How does a nanobody grip a helical surface where greasy side chains lie among polar and charged ones? Covering hydrocarbon is generally favourable, but a polar group taken out of water usually needs a new partner. That was the problem posed by this site on the Fur-regulated basic protein FbpA from Clostridium.

The target sequence was: MSIMELNKRDLRHINKNLKYLMEQTTQQYKELNIPLSEKDYILLENAMLKALKNIKIKNKQKYTPKKYRH

The starting nanobody, 116 residues long, was: QVQLVESGGGLVQPGGRLRLSCAASGFTSSILVVQWYRQSPGTERELVAAIVISDGSGDYGDSVKGRFTISRDNAKTTVYLEMNSLKPEDTATYYCSALTSRRAYWGRGTQVTVSS

Folding the sequences together gives this model.
Amino acid sequence: MSIMELNKRDLRHINKNLKYLMEQTTQQYKELNIPLSEKDYILLENAMLKALKNIKIKNKQKYTPKKYRH
Amino acid sequence: QVQLVESGGGLVQPGGRLRLSCAASGFTSSILVVQWYRQSPGTERELVAAIVISDGSGDYGDSVKGRFTISRDNAKTTVYLEMNSLKPEDTATYYCSALTSRRAYWGRGTQVTVSS
Repeated sequence: MSIMELNKRDLRHINKNLKYLMEQTTQQYKELNIPLSEKDYILLENAMLKALKNIKIKNKQKYTPKKYRH
Repeated sequence: QVQLVESGGGLVQPGGRLRLSCAASGFTSSILVVQWYRQSPGTERELVAAIVISDGSGDYGDSVKGRFTISRDNAKTTVYLEMNSLKPEDTATYYCSALTSRRAYWGRGTQVTVSS
């Protein structure tokens, strides 16, 4: 059974949302006086990127009419 | 209401093992990423591990890679940190944080002390 792949438009939306969420999270961390090192930022950004991709894939499957797949 | 509650901390000897839990309740938005941070007196808070809730994939800070494992239960409401081969340097207050599409939430922390 195949999993739907992300197209270029999907990746653009994911990257835009990722930047927004990382900016909001970073601002909240500043307000709480929780420093975020460059290495920790990258680790968190990669995790969030993966989370956003998983959501987009799941949403594409949900909004696509059921199709006959193997 | 929204809560994150850490548990499982304690006193353990070097080389020992502990399992921390972070229980999430009251969330109205999906949790995307859960993280464990730690902080010792006089140091900055350090990111220990992160897990993507939707697929269970984890990533780790360099100081704990190979010794710690982050995971979550099938209901995706509890995240675990299994800590093996504990060292005195792992002594810290451990905090979990949950990131949603809107903001981060933090637990109150649980103490881990590694000492002879």

Numbering runs sequentially along each chain and follows no antibody scheme. However plausible they seem, the structures and binding effects here were all computed, never measured. Each round mutated the best design so far, which I will call the template.

## Round 1: positions 57 and 101

The predicted affinity conferred by p.Ser57Asp + p.Ser101Phe far exceeded that of the starting design. In CDR2, Ser57 had only grazed target Lys50, whereas aspartate formed a salt bridge with it. In CDR3, Ser101 had hardly reached target Leu21, whereas phenylalanine lay against the target's Leu21, Leu52 and Ile55, a hydrophobic patch well suited to an aromatic ring.

Elsewhere, binder Asp55 gained a salt bridge to target Lys50, while binder Ser97 and the backbone of Arg102 gained hydrogen bonds to target Tyr29 and Gln24, respectively. This round alone could not divide the credit, and both mutations entered the template.

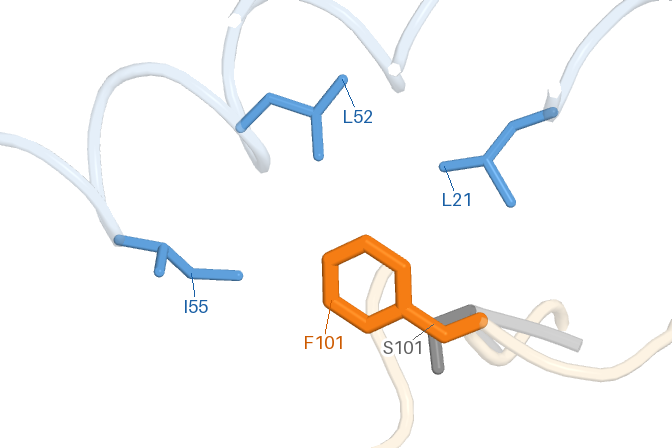
The p.Ser101Phe site beside target Leu21, Leu52 and Ile55, with the old side chain gray, the new one orange and target residues blue. The close-ups each come from a single predicted structure, whose polar contacts are dashed; the text follows the consensus of the predictions, so the two can differ.

## Round 2: positions 33 and 102

The binder with p.Val33Ile + p.Arg102Leu was expected to bind less avidly than the template. In CDR1, isoleucine touched target Ala47 and Met48 just as valine had. In CDR3, Leu102 lost the backbone hydrogen bond to target Gln24, and binder Leu32 and Leu99 both came away from target Met48. Either mutation could have been responsible, and neither was kept.

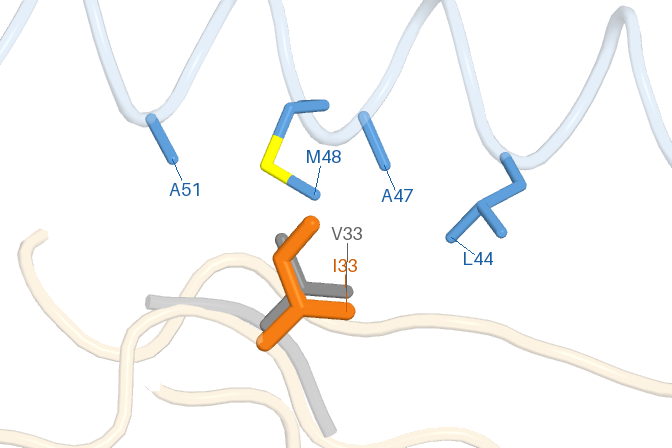
The p.Val33Ile site with target Leu44, Ala47, Met48 and Ala51.

## Round 3: position 103

Compared with the template, the binder carrying p.Arg103Glu showed a predicted loss of affinity. This CDR3 arginine had only brushed target Gln24 and Gln28, and glutamate brushed Gln28 alone. However, neighbouring Arg102 lost its backbone bond to target Gln24, so the charge reversal may have disturbed the loop. Arginine stayed.

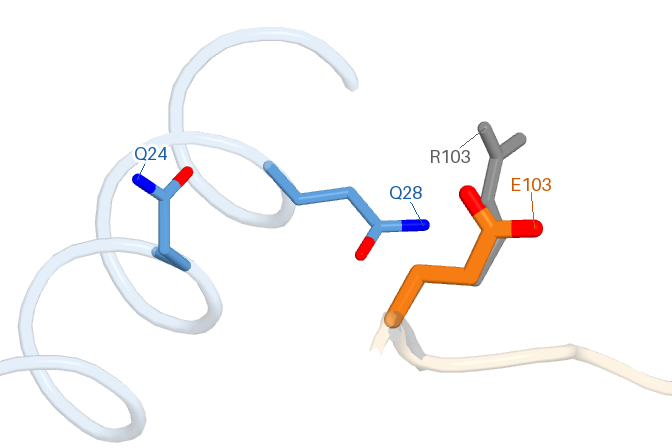
The p.Arg103Glu site with target Gln24 and Gln28.

## Round 4: position 32

The computed affinity with p.Leu32Arg trailed far behind the template's. Leu32, in CDR1, had rested against target Met48, but with arginine the complex could not be modelled reliably. A charge was plausibly unwelcome on that hydrophobic surface, though there were no new contacts to confirm it. Leucine stayed.

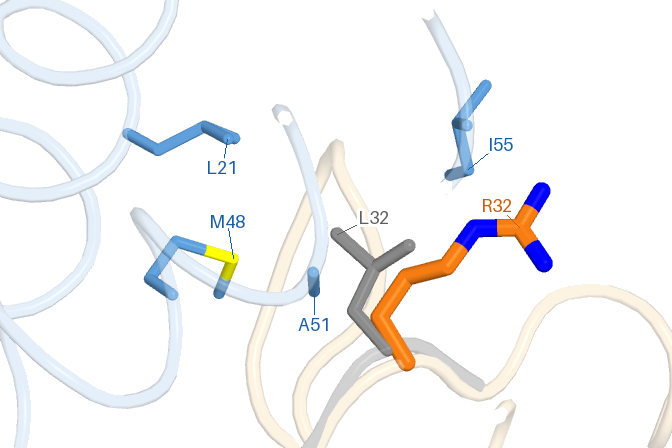
The p.Leu32Arg site with target Leu21, Met48, Ala51 and Ile55.

## Round 5: positions 52 and 103

The binder with p.Val52Thr + p.Arg103Leu was predicted to bind far less avidly than the template. Val52, in CDR2, had nestled against target Ala47, Lys50 and Ala51, while binder Arg103 lay at the margin. No dependable binding arrangement emerged for the variant. Threonine replaces one of valine's methyls with a hydroxyl, which may have suited that contact poorly, but the mutations were not separated. Both were dropped.

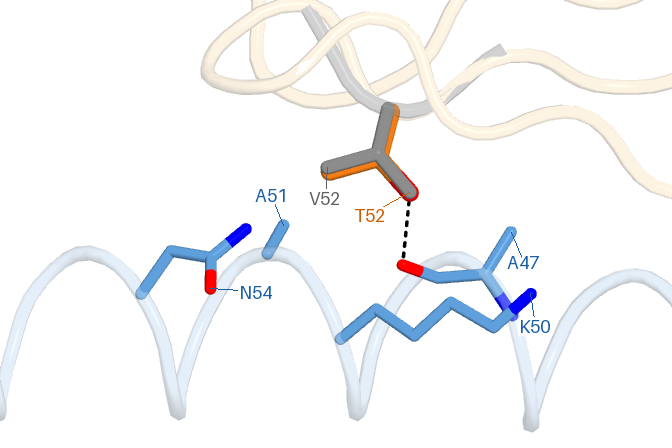
The p.Val52Thr site with target Ala47, Lys50, Ala51 and Asn54.

## Round 6: positions 55 and 103

Relative to the template, p.Asp55Tyr + p.Arg103Val brought a large loss of modelled affinity. Asp55, in CDR2, had made a salt bridge with target Lys50 and a hydrogen bond with target Asn54. Tyrosine merely leaned on that asparagine. Val103 scarcely reached target Gln28, and the hydrogen bonds from binder Ser97 and Arg102 disappeared. Lost polar pairing probably contributed, and the template stood.

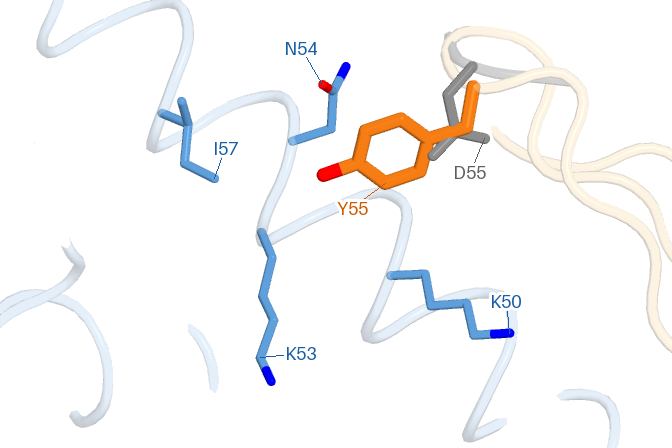
The p.Asp55Tyr site with target Lys50, Lys53, Asn54 and Ile57.

## Round 7: positions 52 and 103

The predicted affinity conferred by p.Val52Thr + p.Arg103Pro fell far short of the template's. Thr52 kept valine's contact with target Ala51 but lost Ala47 and Lys50. Pro103 only skimmed target Gln28, although proline could also have constrained the loop's backbone. Binder Tyr37 replaced Ser97 as a hydrogen-bond partner of target Tyr29. Threonine was again a suspect without being isolated, and neither mutation was kept.

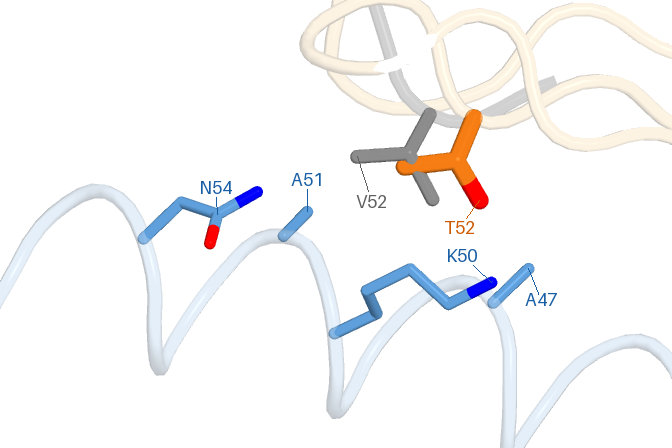
The p.Val52Thr site in this variant, with target Ala47, Lys50, Ala51 and Asn54.

## Round 8: positions 101 and 103

The binder with p.Phe101Leu + p.Arg103Tyr was expected to bind much less avidly than the template. Leu101 still reached target Leu21 but gave up Leu52 and Ile55, apparently being too small to span the patch. Tyr103 settled against target Gln28, while binder Arg102 lost its backbone bond to target Gln24. The pair was discarded.

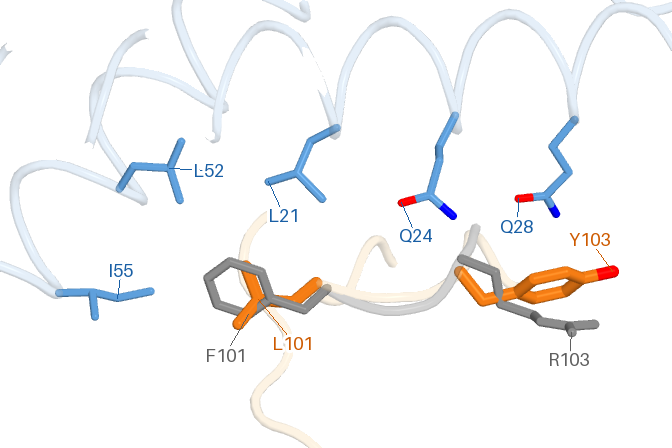
The p.Phe101Leu + p.Arg103Tyr sites with target Leu21, Gln24, Gln28, Leu52 and Ile55.

## Round 9: position 103

Against the template, the binder carrying p.Arg103Tyr alone showed a computed loss of affinity. Tyrosine made fuller contact with target Gln28 than arginine had, but binder Ala104 came away from target Tyr29. The setback was smaller than in round 8, which suggested that shrinking Phe101 had carried its own cost. The template was unchanged.

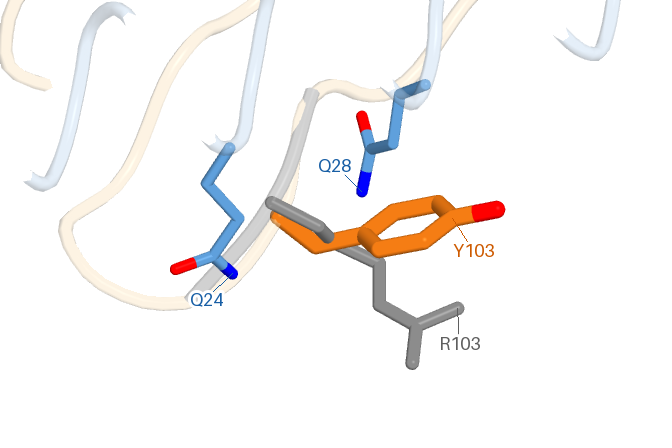
The p.Arg103Tyr site with target Gln24 and Gln28.

## Round 10: position 99

The predicted affinity conferred by p.Leu99Asn exceeded that of the template. Leu99, in CDR3, had lain against target Thr25, Leu44 and Met48. Asparagine let go of Leu44, kept Met48 and hydrogen-bonded to Thr25. Its amide probably helped by giving the threonine a polar partner, which leucine could not do.

In the framework, Tyr37 gained a hydrogen bond and packing with target Tyr29, and Leu47 picked up target Leu44, although Asp62 lost its salt bridge to target Lys39. This variant became the template.

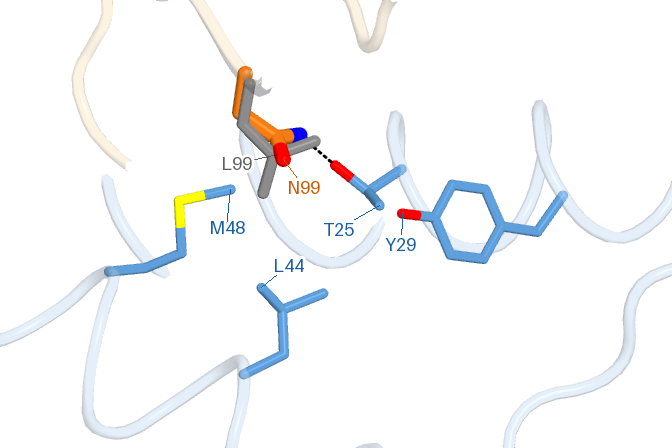
The p.Leu99Asn site with target Thr25, Tyr29, Leu44 and Met48.

## Round 11: positions 35 and 103

The binder with p.Gln35Leu + p.Arg103His was predicted to bind less avidly than the new template. In CDR1, Leu35 preserved the contact with target Leu44 but could not reproduce glutamine's hydrogen bond to target Tyr29. His103 gained a hydrogen bond to target Gln28, while binder Phe101 shifted from the target's Leu52 and Ile55 toward its Asn17 and Tyr20. The gains apparently did not cover the losses, and both mutations were dropped.

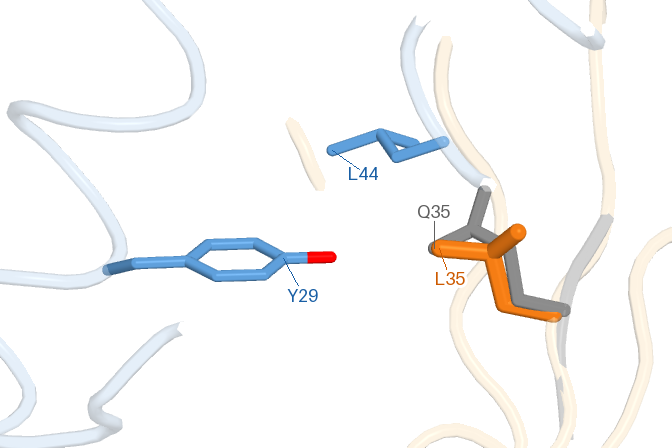
The p.Gln35Leu site with target Tyr29 and Leu44.

## Round 12: positions 55 and 97

Compared with the template, p.Asp55Phe + p.Ser97Thr produced a steep loss of modelled affinity. Like tyrosine earlier, Phe55 traded aspartate's salt bridge and hydrogen bond for simple contact with target Asn54. In CDR3, Thr97 stayed at the fringe of target Tyr29, as serine had.

Binder Asp59 gained a bridge to target Lys50, but binder Lys76 approached the like-charged target Lys58, as it also had in round 6. The parallel pointed toward position 55 without proving it, and the template stood.

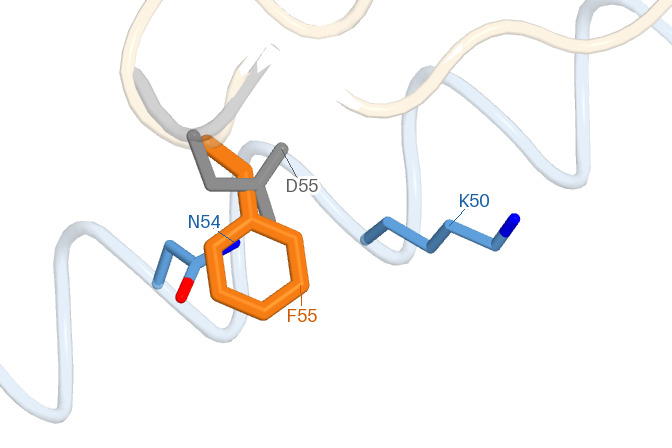
The p.Asp55Phe site with target Lys50 and Asn54.

## Round 13: position 57

The computed affinity with p.Asp57Ser roughly equalled the template's. The restored serine offered target Lys50 a hydrogen bond in place of the salt bridge. That bridge therefore seemed dispensable, at least in this background, making Phe101 the likelier source of the gain in round 1. The template retained Asp57.

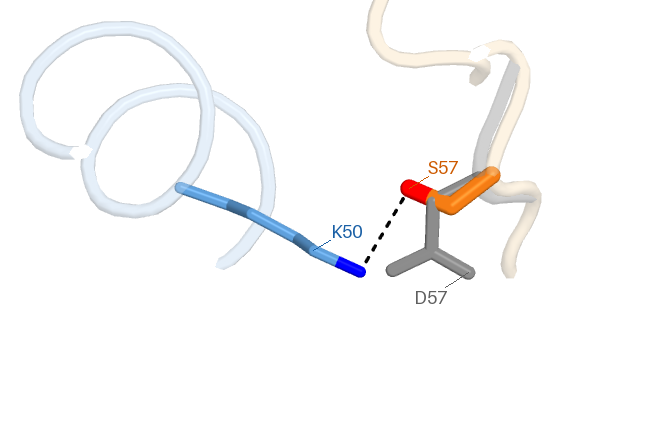
The p.Asp57Ser site with target Lys50.

## Round 14: positions 33 and 99

The binder with p.Val33Leu + p.Asn99Gln was expected to bind far less avidly than the template. Leu33 still touched target Ala47 and Met48, and Gln99 kept both the bond to target Thr25 and the contact with Met48. Yet binder Val52 lost target Ala47, and binder Asp55 ceded its bridge with target Lys50 to binder Asp59. The extra bulk may have displaced CDR2. Neither mutation was kept.

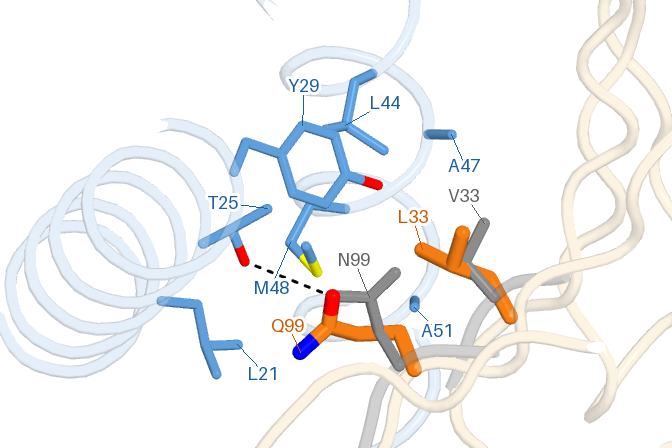
The p.Val33Leu + p.Asn99Gln sites with target Leu21, Thr25, Tyr29, Leu44, Ala47, Met48 and Ala51.

## Round 15: position 57

Relative to the template, the binder carrying p.Asp57Tyr showed essentially no change in predicted affinity. Tyrosine lay against target Lys50 instead of pairing with its charge. Lysine offers a hydrocarbon stem as well as a charged tip, which may explain why such different partners served. Asp57 remained.

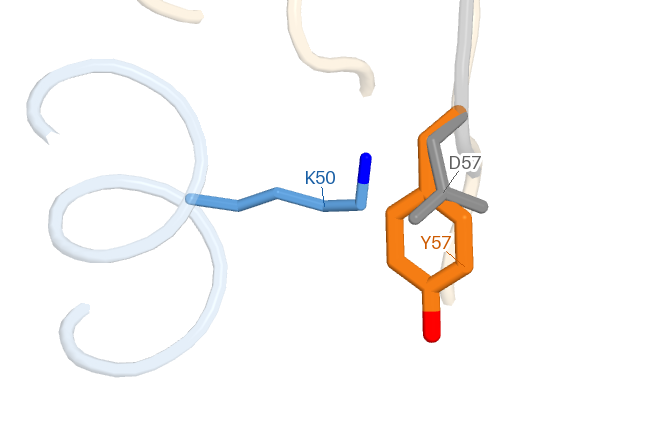
The p.Asp57Tyr site with target Lys50.

## Round 16: position 33

The modelled affinity conferred by p.Val33Trp trailed the template's by a wide margin. Valine had fitted against target Ala47 and Met48, whereas the tryptophan variant could not be placed on the target with any certainty. The indole was presumably too large for the space, and valine stayed.

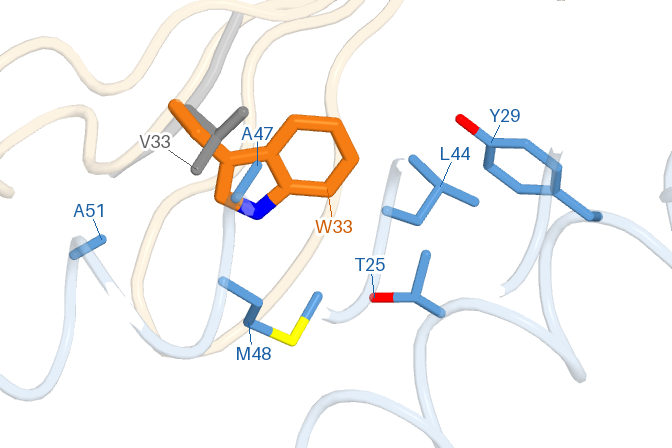
The p.Val33Trp site with target Thr25, Tyr29, Leu44, Ala47, Met48 and Ala51.

## Round 17: position 104

The binder with p.Ala104Ser was predicted to bind about as avidly as the template. Both residues at this CDR3 position hydrogen-bonded to target Gln28 through the backbone, which probably explained why an added hydroxyl mattered so little. Alanine was retained.

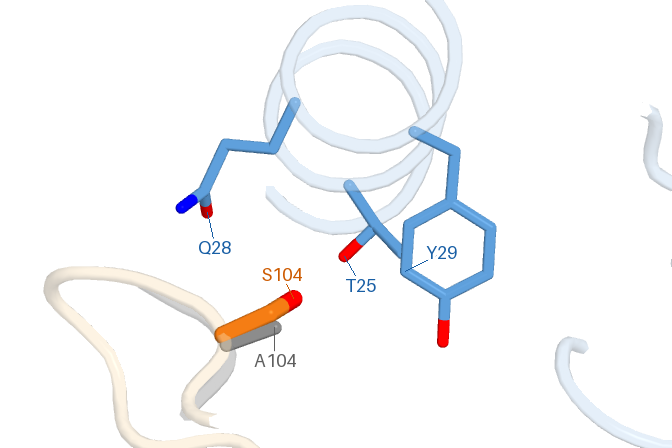
The p.Ala104Ser site with target Thr25, Gln28 and Tyr29.

## The final design and its lessons

The best design overall was the template from round 10, carrying p.Ser57Asp + p.Leu99Asn + p.Ser101Phe. Its predicted binding was far better than that of the starting nanobody, and its interface was modelled with confidence.

Its sequence was: QVQLVESGGGLVQPGGRLRLSCAASGFTSSILVVQWYRQSPGTERELVAAIVISDGDGDYGDSVKGRFTISRDNAKTTVYLEMNSLKPEDTATYYCSANTFRRAYWGRGTQVTVSS

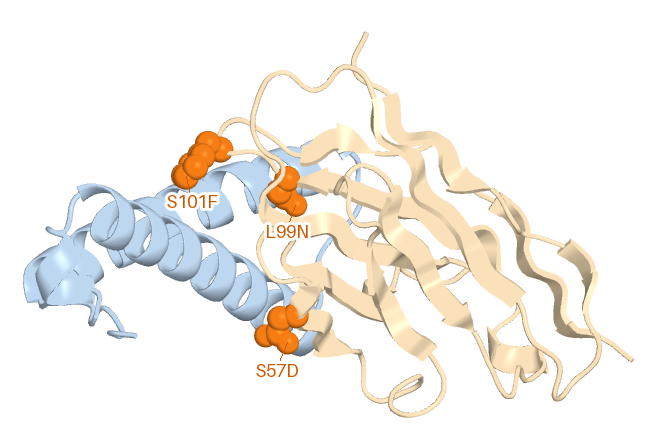
The whole final complex, with the target pale blue, the binder pale orange and the side chains from p.Ser57Asp + p.Leu99Asn + p.Ser101Phe as orange spheres.

So what did this target want? On its hydrophobic surfaces, the predictions favoured an aromatic Phe101 spanning target Leu21, Leu52 and Ile55, with compact valines at binder positions 33 and 52 around target Ala47. For its polar groups, they favoured matched partners: the short amide of Asn99 for target Thr25, Gln35 and Tyr37 for target Tyr29, and the carboxylate of Asp55 for target Lys50 and Asn54. Framework Arg45, Leu47 and Trp106 also contributed contacts, though, like Tyr37, they were never varied.

Binder position 57 accepted aspartate, serine or tyrosine, and position 104 accepted alanine or serine. The predictions argued against arginine at 32 and extra bulk at 33. On the weaker evidence of paired mutations, they also disfavoured leucine at 35 or 101, threonine at 52 and aromatic rings at 55. Finally, they favoured keeping Arg103, since every variant that replaced it fared worse, for reasons its slight contacts did not explain.